# Mutating a minibinder against a Dyella host attachment protein

The binder covered a surface made of an exposed strand, a short helical stretch just after it, and one face of a neighbouring helix. This surface belongs to a host attachment protein from Dyella, and the sequence shown may be a single domain of it.

Target sequence: MAICWILVSDAARARLFCAAERDSALVEVACYTNPELRGSAQAGGRDQPLPRTHDSLGPGRHAIEPHTSRRTKNARQFASALVDVLSAAHDQRQFQRLFLVAPPQFLGMLREAVGNPETIGFTGEIGRDYVALSPAELHDQLHTEYPHEFHATPARLAS

Starting binder, 89 residues: QSFAEETAEMLKEELENAESKNLDQAIIMFGGKAFIMLRRTEDGIDISVRVMGDAKEFFEELLEKAKDELEPEIYEKLKKKVEEALAKL

Co-folded model of the target and the binder:
Amino acid sequence: MAICWILVSDAARARLFCAAERDSALVEVACYTNPELRGSAQAGGRDQPLPRTHDSLGPGRHAIEPHTSRRTKNARQFASALVDVLSAAHDQRQFQRLFLVAPPQFLGMLREAVGNPETIGFTGEIGRDYVALSPAELHDQLHTEYPHEFHATPARLAS
Amino acid sequence: QSFAEETAEMLKEELENAESKNLDQAIIMFGGKAFIMLRRTEDGIDISVRVMGDAKEFFEELLEKAKDELEPEIYEKLKKKVEEALAKL
Repeated sequence: MAICWILVSDAARARLFCAAERDSALVEVACYTNPELRGSAQAGGRDQPLPRTHDSLGPGRHAIEPHTSRRTKNARQFASALVDVLSAAHDQRQFQRLFLVAPPQFLGMLREAVGNPETIGFTGEIGRDYVALSPAELHDQLHTEYPHEFHATPARLAS
Repeated sequence: QSFAEETAEMLKEELENAESKNLDQAIIMFGGKAFIMLRRTEDGIDISVRVMGDAKEFFEELLEKAKDELEPEIYEKLKKKVEEALAKL
């Protein structure tokens, strides 16, 4: 039996699901929160950087905005922390197969942090923001993308 | 609303979410500098706090704001663990 873990995440939060068998329902077992990117102080609409045009003297002569953002650095730190949790659990043999589900930019950060996929049991990915899905909806997406890894499950009365 | 206030509200929300879903654990991660781990045990919620940086003022403000957000028993557990973690810095 090969226990599968599915991390569904964006840069603000993550949900961890477990499936004991390929036809098992997904069970949410943990969640992780990044308060710096979830909070309204970081997400406020008025906090957007304004263009700096102090030295504009015609087309194409605008001040260069900083490209490195505090949000991107923080998102990488969150991705690294998530992978540390998964790596420690994999070392303790809590799972054998790992799926990563995240929007493309954050998925790239997770993949960067994983490095060698064999060390964490990395098996597949979906480049979509599915954090808000129910377990049944998430399973449907996993079955669609990886039908050999996630088989159809029996109908559920309370899902 | 300050970051500490928002964090206190998130902590309440994460406790409620973990309880309603019967999660094994919930972790709040602060940019690699600290985390608060909430773990379900047979005796209730176990809280762990780790601080790896200079966060004393933030956590002191967090405790002030969390007092009104959390149930008294949970708040006292959090306060004890935060104070223990800060004492090790």

In the starting design, the binder's first strand and the loop before it paired with the backbone of target V29, C31 and T33. Binder M29 reached the target's Y32, F78, A81 and L82, while the binder's first helix met target E28, P35 and R38. All structures and outcomes here are computed predictions, so experiments might show something different. Each design was made from, and compared with, the best one so far, called the incumbent.

## F to L at position 30

Mutating F to L at position 30 sharply decreased predicted affinity. This residue of the binder's first strand had rested on target P35, and with leucine the model could not place the binder reliably. Aromatic rings stack well on proline, so losing the flat ring may have been the cause. The starting design remained the incumbent.

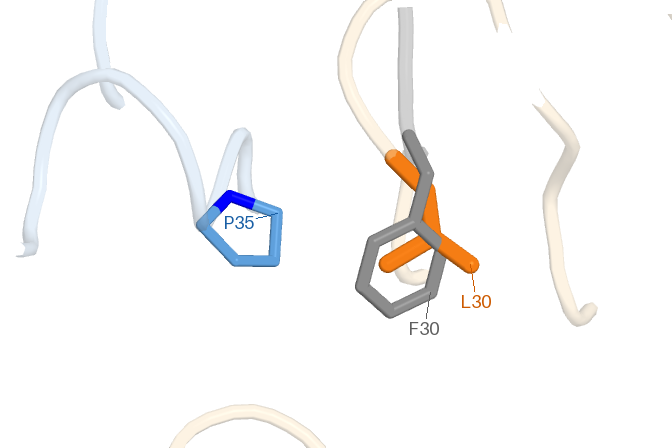
F to L at position 30 beside target P35, with the old side chain gray, the new one orange and the target's residues blue. The close-ups each come from a single predicted structure, whose polar contacts are dashed; the description keeps to bonds found in a majority of the models.

## D to E at position 54

With D to E at position 54, the design scored above the incumbent and replaced it. Neither acid made lasting contact with the target from this binder loop. Elsewhere, binder F35 gained packing against target A81. The longer side chain may have acted indirectly, but the contacts do not show how.

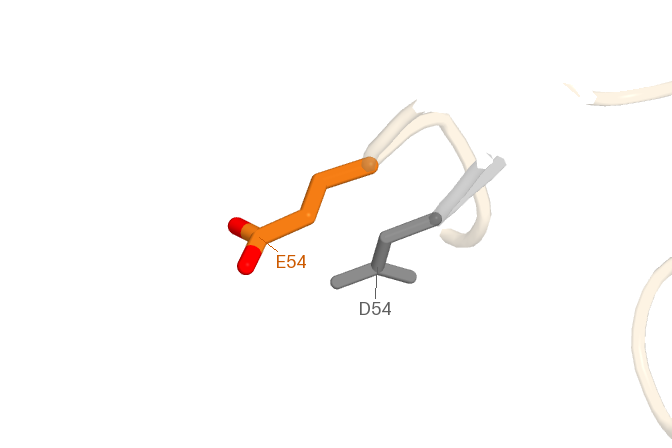
D to E at position 54, with no target residue near enough to be drawn.

## L to N at position 23 and G to P at position 31

Combining L to N at position 23 with G to P at position 31 gave a much poorer predicted binder, which was discarded. Both sit in binder loops. L23 had lain along target E28, V29, A30 and C31, whereas the polar asparagine reached only E28. Proline touched target N34, Q77 and F78 but lacked glycine's backbone hydrogen bond to Q77.

Binder K21 also lost its salt bridge to target E28, along with its proximity to the like-charged R15, while binder M10 gained contact with target T33. Either mutation could have driven the decline.

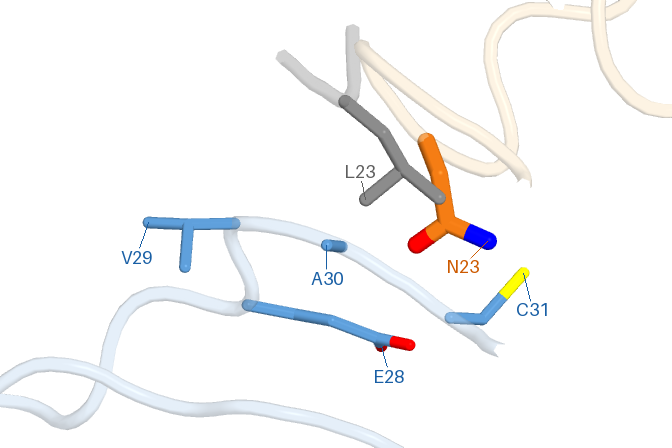
L to N at position 23, with target E28, V29, A30 and C31.

## D to K at position 24 and M to P at position 29

The design carrying D to K at position 24 and M to P at position 29 scored far below the incumbent and was dropped. Binder D24 had bonded backbone to backbone with target V29. M29 had done likewise with target T33 while filling the hydrophobic patch around F78. No dependable binding arrangement emerged for the mutant. Proline lacks both an amide hydrogen and methionine's reach, making it a plausible cause, though it was not tested alone.

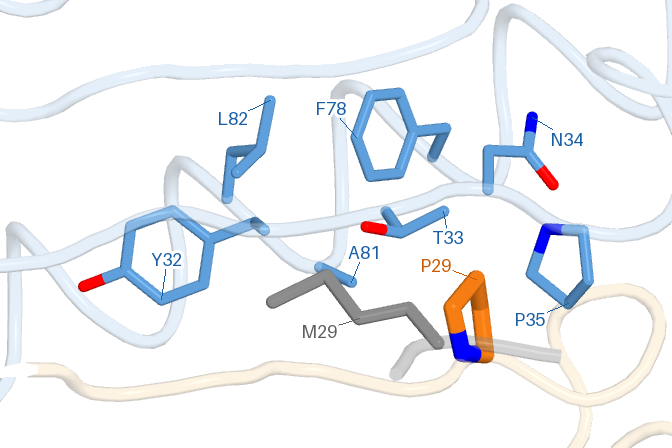
M to P at position 29, with target Y32, T33, N34, P35, F78, A81 and L82.

## E to D at position 6 and M to S at position 29

Predicted affinity decreased steeply with E to D at position 6 and M to S at position 29, so the incumbent stayed. The binder's placement became uncertain. E6, in its first helix, had only grazed target G39, whereas M29 had nestled against target Y32, F78, A81 and L82. Serine can pair as a strand but is too small and polar to cover that patch. This suggests that the methionine side chain mattered, although the mutation at position 6 may have contributed.

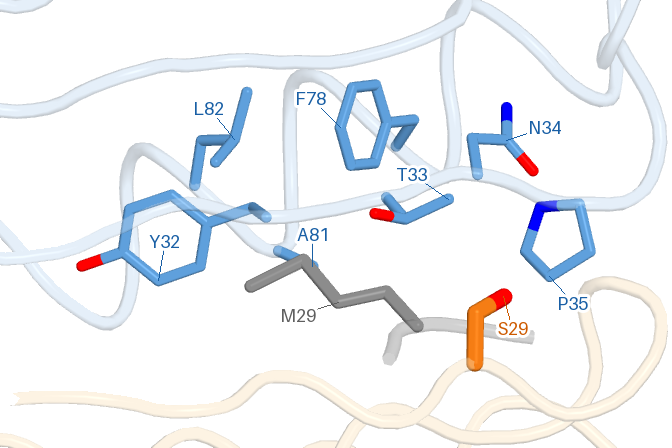
M to S at position 29, with target Y32, T33, N34, P35, F78, A81 and L82.

## E to D at position 14 and L to H at position 23

Together, E to D at position 14 and L to H at position 23 made the design far less likely to bind, by the model, and neither was kept. From the binder's first helix, E14 had formed a hydrogen bond to target T33 and a salt bridge to R38. Aspartate may be too short for these, and histidine may suit target V29 and A30 less well than leucine. The model settled on no trustworthy complex, leaving both explanations open.

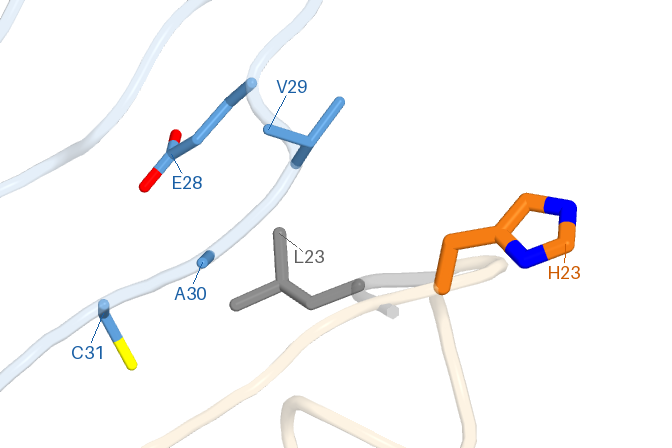
L to H at position 23, laid onto the earlier design's pose, with target E28, V29, A30 and C31.

## I to M at position 28

Changing I to M at position 28 greatly increased predicted affinity, and this design became the incumbent. Both side chains packed against target P35 from the binder's first strand, so the contacts alone do not explain the gain. Methionine is longer, unbranched and more flexible, and may have fitted the proline ring more closely.

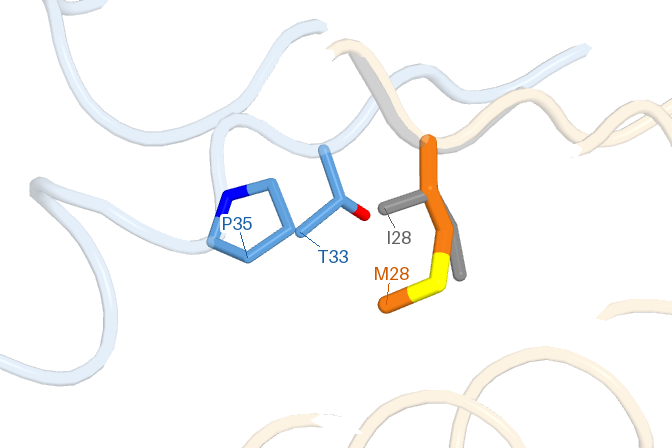
I to M at position 28, with target T33 and P35.

## T to S at position 7 and I to V at position 27

The pair T to S at position 7 and I to V at position 27 was superior by the score, and both were carried forward. Each removed a methyl group. Binder S7, like the threonine, only brushed target P35 from the first helix. Binder V27 kept the backbone bonds to target C31 and T33 and the packing on Y32. The unchanged contacts offered no explanation, and neither mutation can take the credit alone.

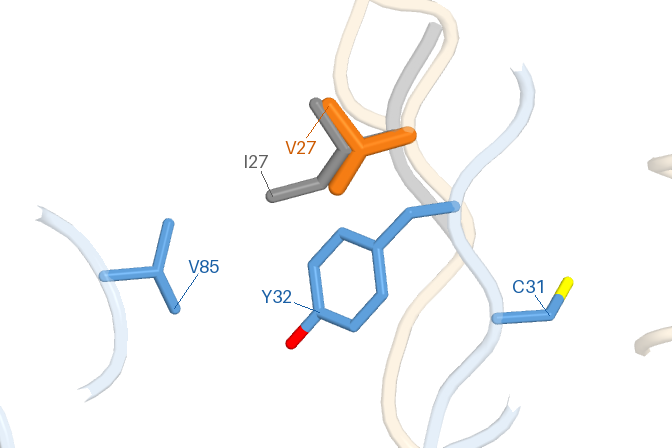
I to V at position 27, with target C31, Y32 and V85.

## N to D at position 17 and Q to K at position 25

Predicted affinity was essentially unchanged by N to D at position 17 and Q to K at position 25, and the incumbent held. In the binder's first helix, aspartate gave up asparagine's faint contact with target C31. On the strand, lysine preserved glutamine's backbone bonds to target V29 and C31 and its packing on A30, as might be expected of another long side chain.

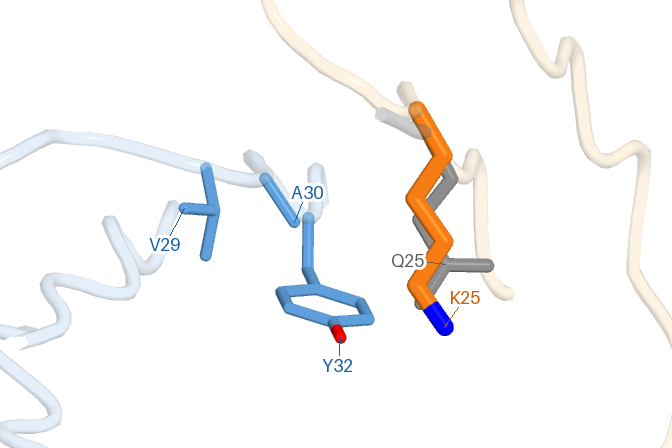
Q to K at position 25, with target V29, A30 and Y32.

## D to Q at position 24

The design with D to Q at position 24 scored about level with the incumbent and was not adopted. Glutamine retained the binder loop's backbone bond to target V29 and added some packing on that residue. The negative charge therefore seemed dispensable, and the extra contact brought no evident benefit.

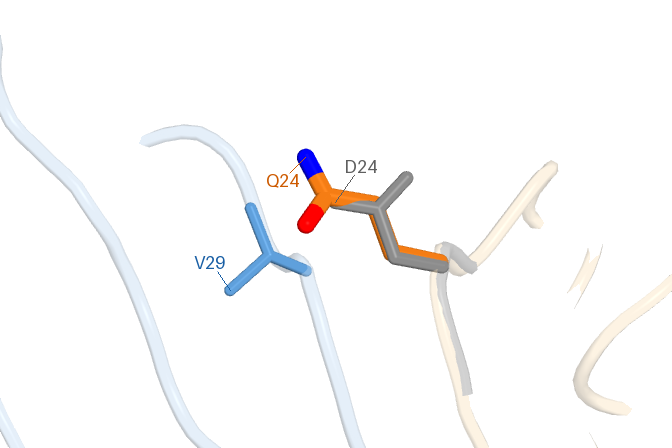
D to Q at position 24, with target V29.

## E to D at position 13 and D to S at position 24

Introducing E to D at position 13 and D to S at position 24 gave a comparable predicted binder, leaving the incumbent in place. The shorter acid in the binder's first helix lost its salt bridge to target R38. Serine kept the backbone pairing with target V29 and added another hydrogen bond to that backbone. Either both effects were small or they offset each other.

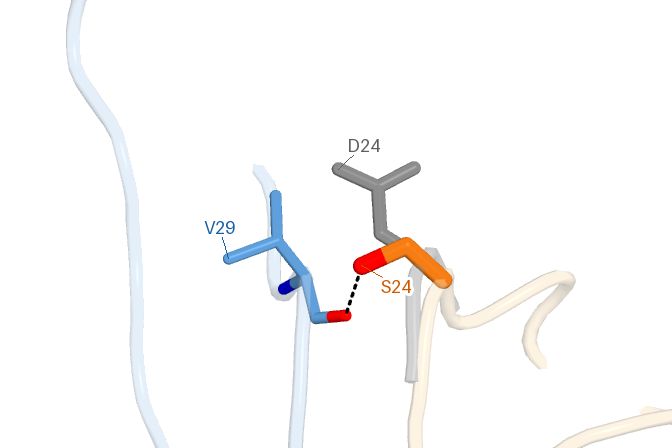
D to S at position 24, with target V29.

## M to I at position 28

Reverting M to I at position 28 was markedly inferior by the score, so methionine stayed. Isoleucine still touched target P35, and binder M10 even gained contact with target T33. The preference for methionine thus held with S7 and V27 present, suggesting that side-chain shape mattered beyond simply touching the proline.

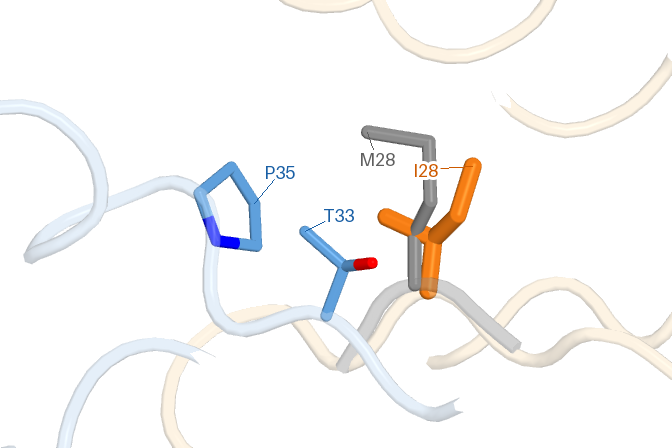
M to I at position 28, with target T33 and P35.

## D to I at position 24 and V to L at position 27

With D to I at position 24 and V to L at position 27, predicted affinity decreased heavily, and the pair was rejected. Both residues kept their backbone bonds; isoleucine added packing on target V29, and leucine still met target Y32. Binder Q25 and M29 gained contacts with target Y32 and Q77, respectively.

However, binder F3 and M28 both came away from target P35, and Q25 lost its backbone bond to target V29. One or both mutations may have shifted the binder along the surface at the expense of these interactions.

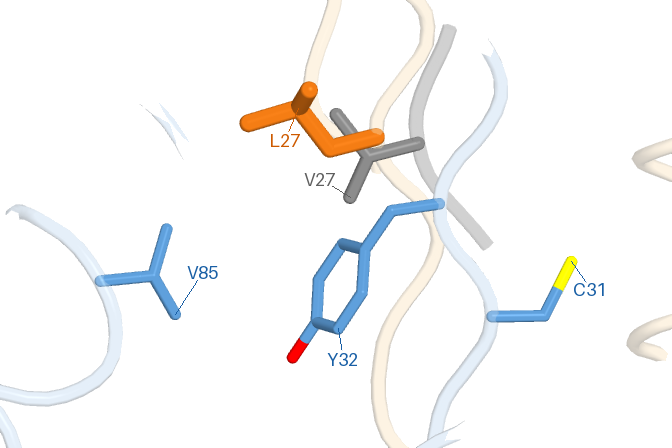
V to L at position 27, with target C31, Y32 and V85.

## L to K at position 23

On its own, L to K at position 23 scored far below the incumbent and was set aside. Leucine had covered the target strand from E28 to C31, but with lysine the model found no convincing fit, despite the acidic E28 nearby. Together with the asparagine and histidine designs, this suggested that the site prefers a nonpolar side chain.

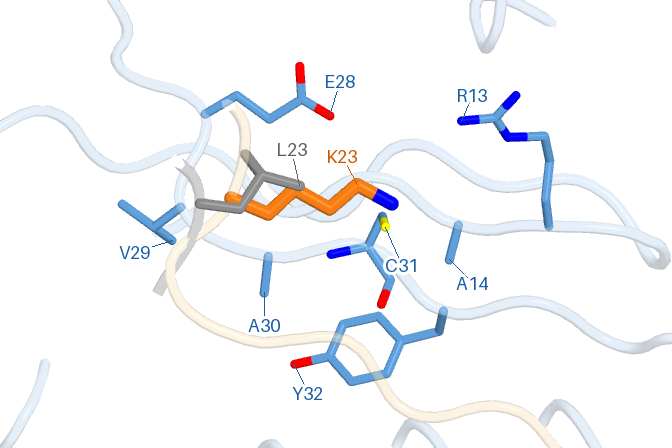
L to K at position 23, laid onto the earlier design's pose, with target R13, A14, E28, V29, A30, C31 and Y32.

## D to L at position 24 and Q to A at position 25

The combination of D to L at position 24 and Q to A at position 25 was much less likely to bind, by the model, and the incumbent stood. The original binder residues had paired with target V29 and C31, and Q25 had also lain against A30. The mutant's position on the target could not be established. Alanine may have covered too little, or leucine may have disturbed the binder's loop.

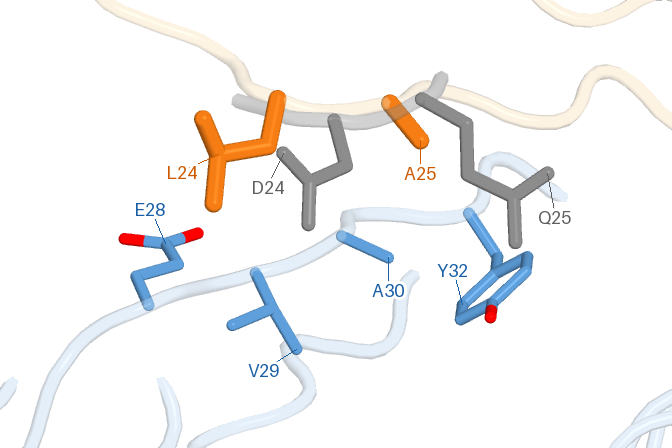
Q to A at position 25 and D to L at position 24, with target E28, V29, A30 and Y32.

## The final design

The best design carried T to S at position 7, I to V at position 27, I to M at position 28 and D to E at position 54. It was a far better predicted binder than the start, and its interface was modelled with confidence.

Final sequence: QSFAEESAEMLKEELENAESKNLDQAVMMFGGKAFIMLRRTEDGIDISVRVMGEAKEFFEELLEKAKDELEPEIYEKLKKKVEEALAKL

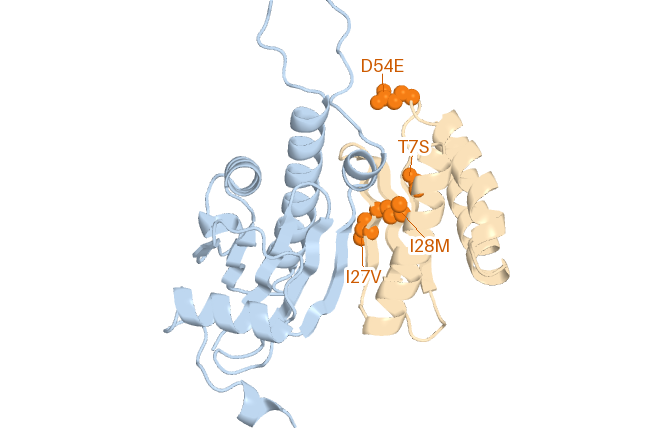
The whole final complex, with the target pale blue, the binder pale orange and the side chains that differ from the start as orange spheres.

## What this target wants from a binder

The predictions favor backbone pairing from binder positions 24, 25, 27 and 29 to target V29, C31 and T33, supported by well-fitted hydrophobic side chains. Single mutations give the firmest evidence: leucine over lysine at position 23, and, beside target P35, methionine over isoleucine at 28 and phenylalanine over leucine at 30. Paired mutations also point to methionine at 29 for the patch around target F78, and to valine at 27 against target Y32.

In the binder's first helix, the best design kept F3 and M10 on target P35, with E14 and K21 opposite the charges of target R38 and E28. Away from the target, the model preferred glutamate to aspartate at binder position 54. Position 24 tolerated the polar residues aspartate, glutamine and serine, and position 25 accepted glutamine or lysine.

The predictions argue against polar or charged residues at binder position 23, and against mutations that loosen the packing on target P35. Proline at 29 or 31, serine at 29, aspartate at 14, lysine, isoleucine or leucine at 24, alanine at 25 and leucine at 27 also call for caution, although each scored poorly only in combination with another mutation.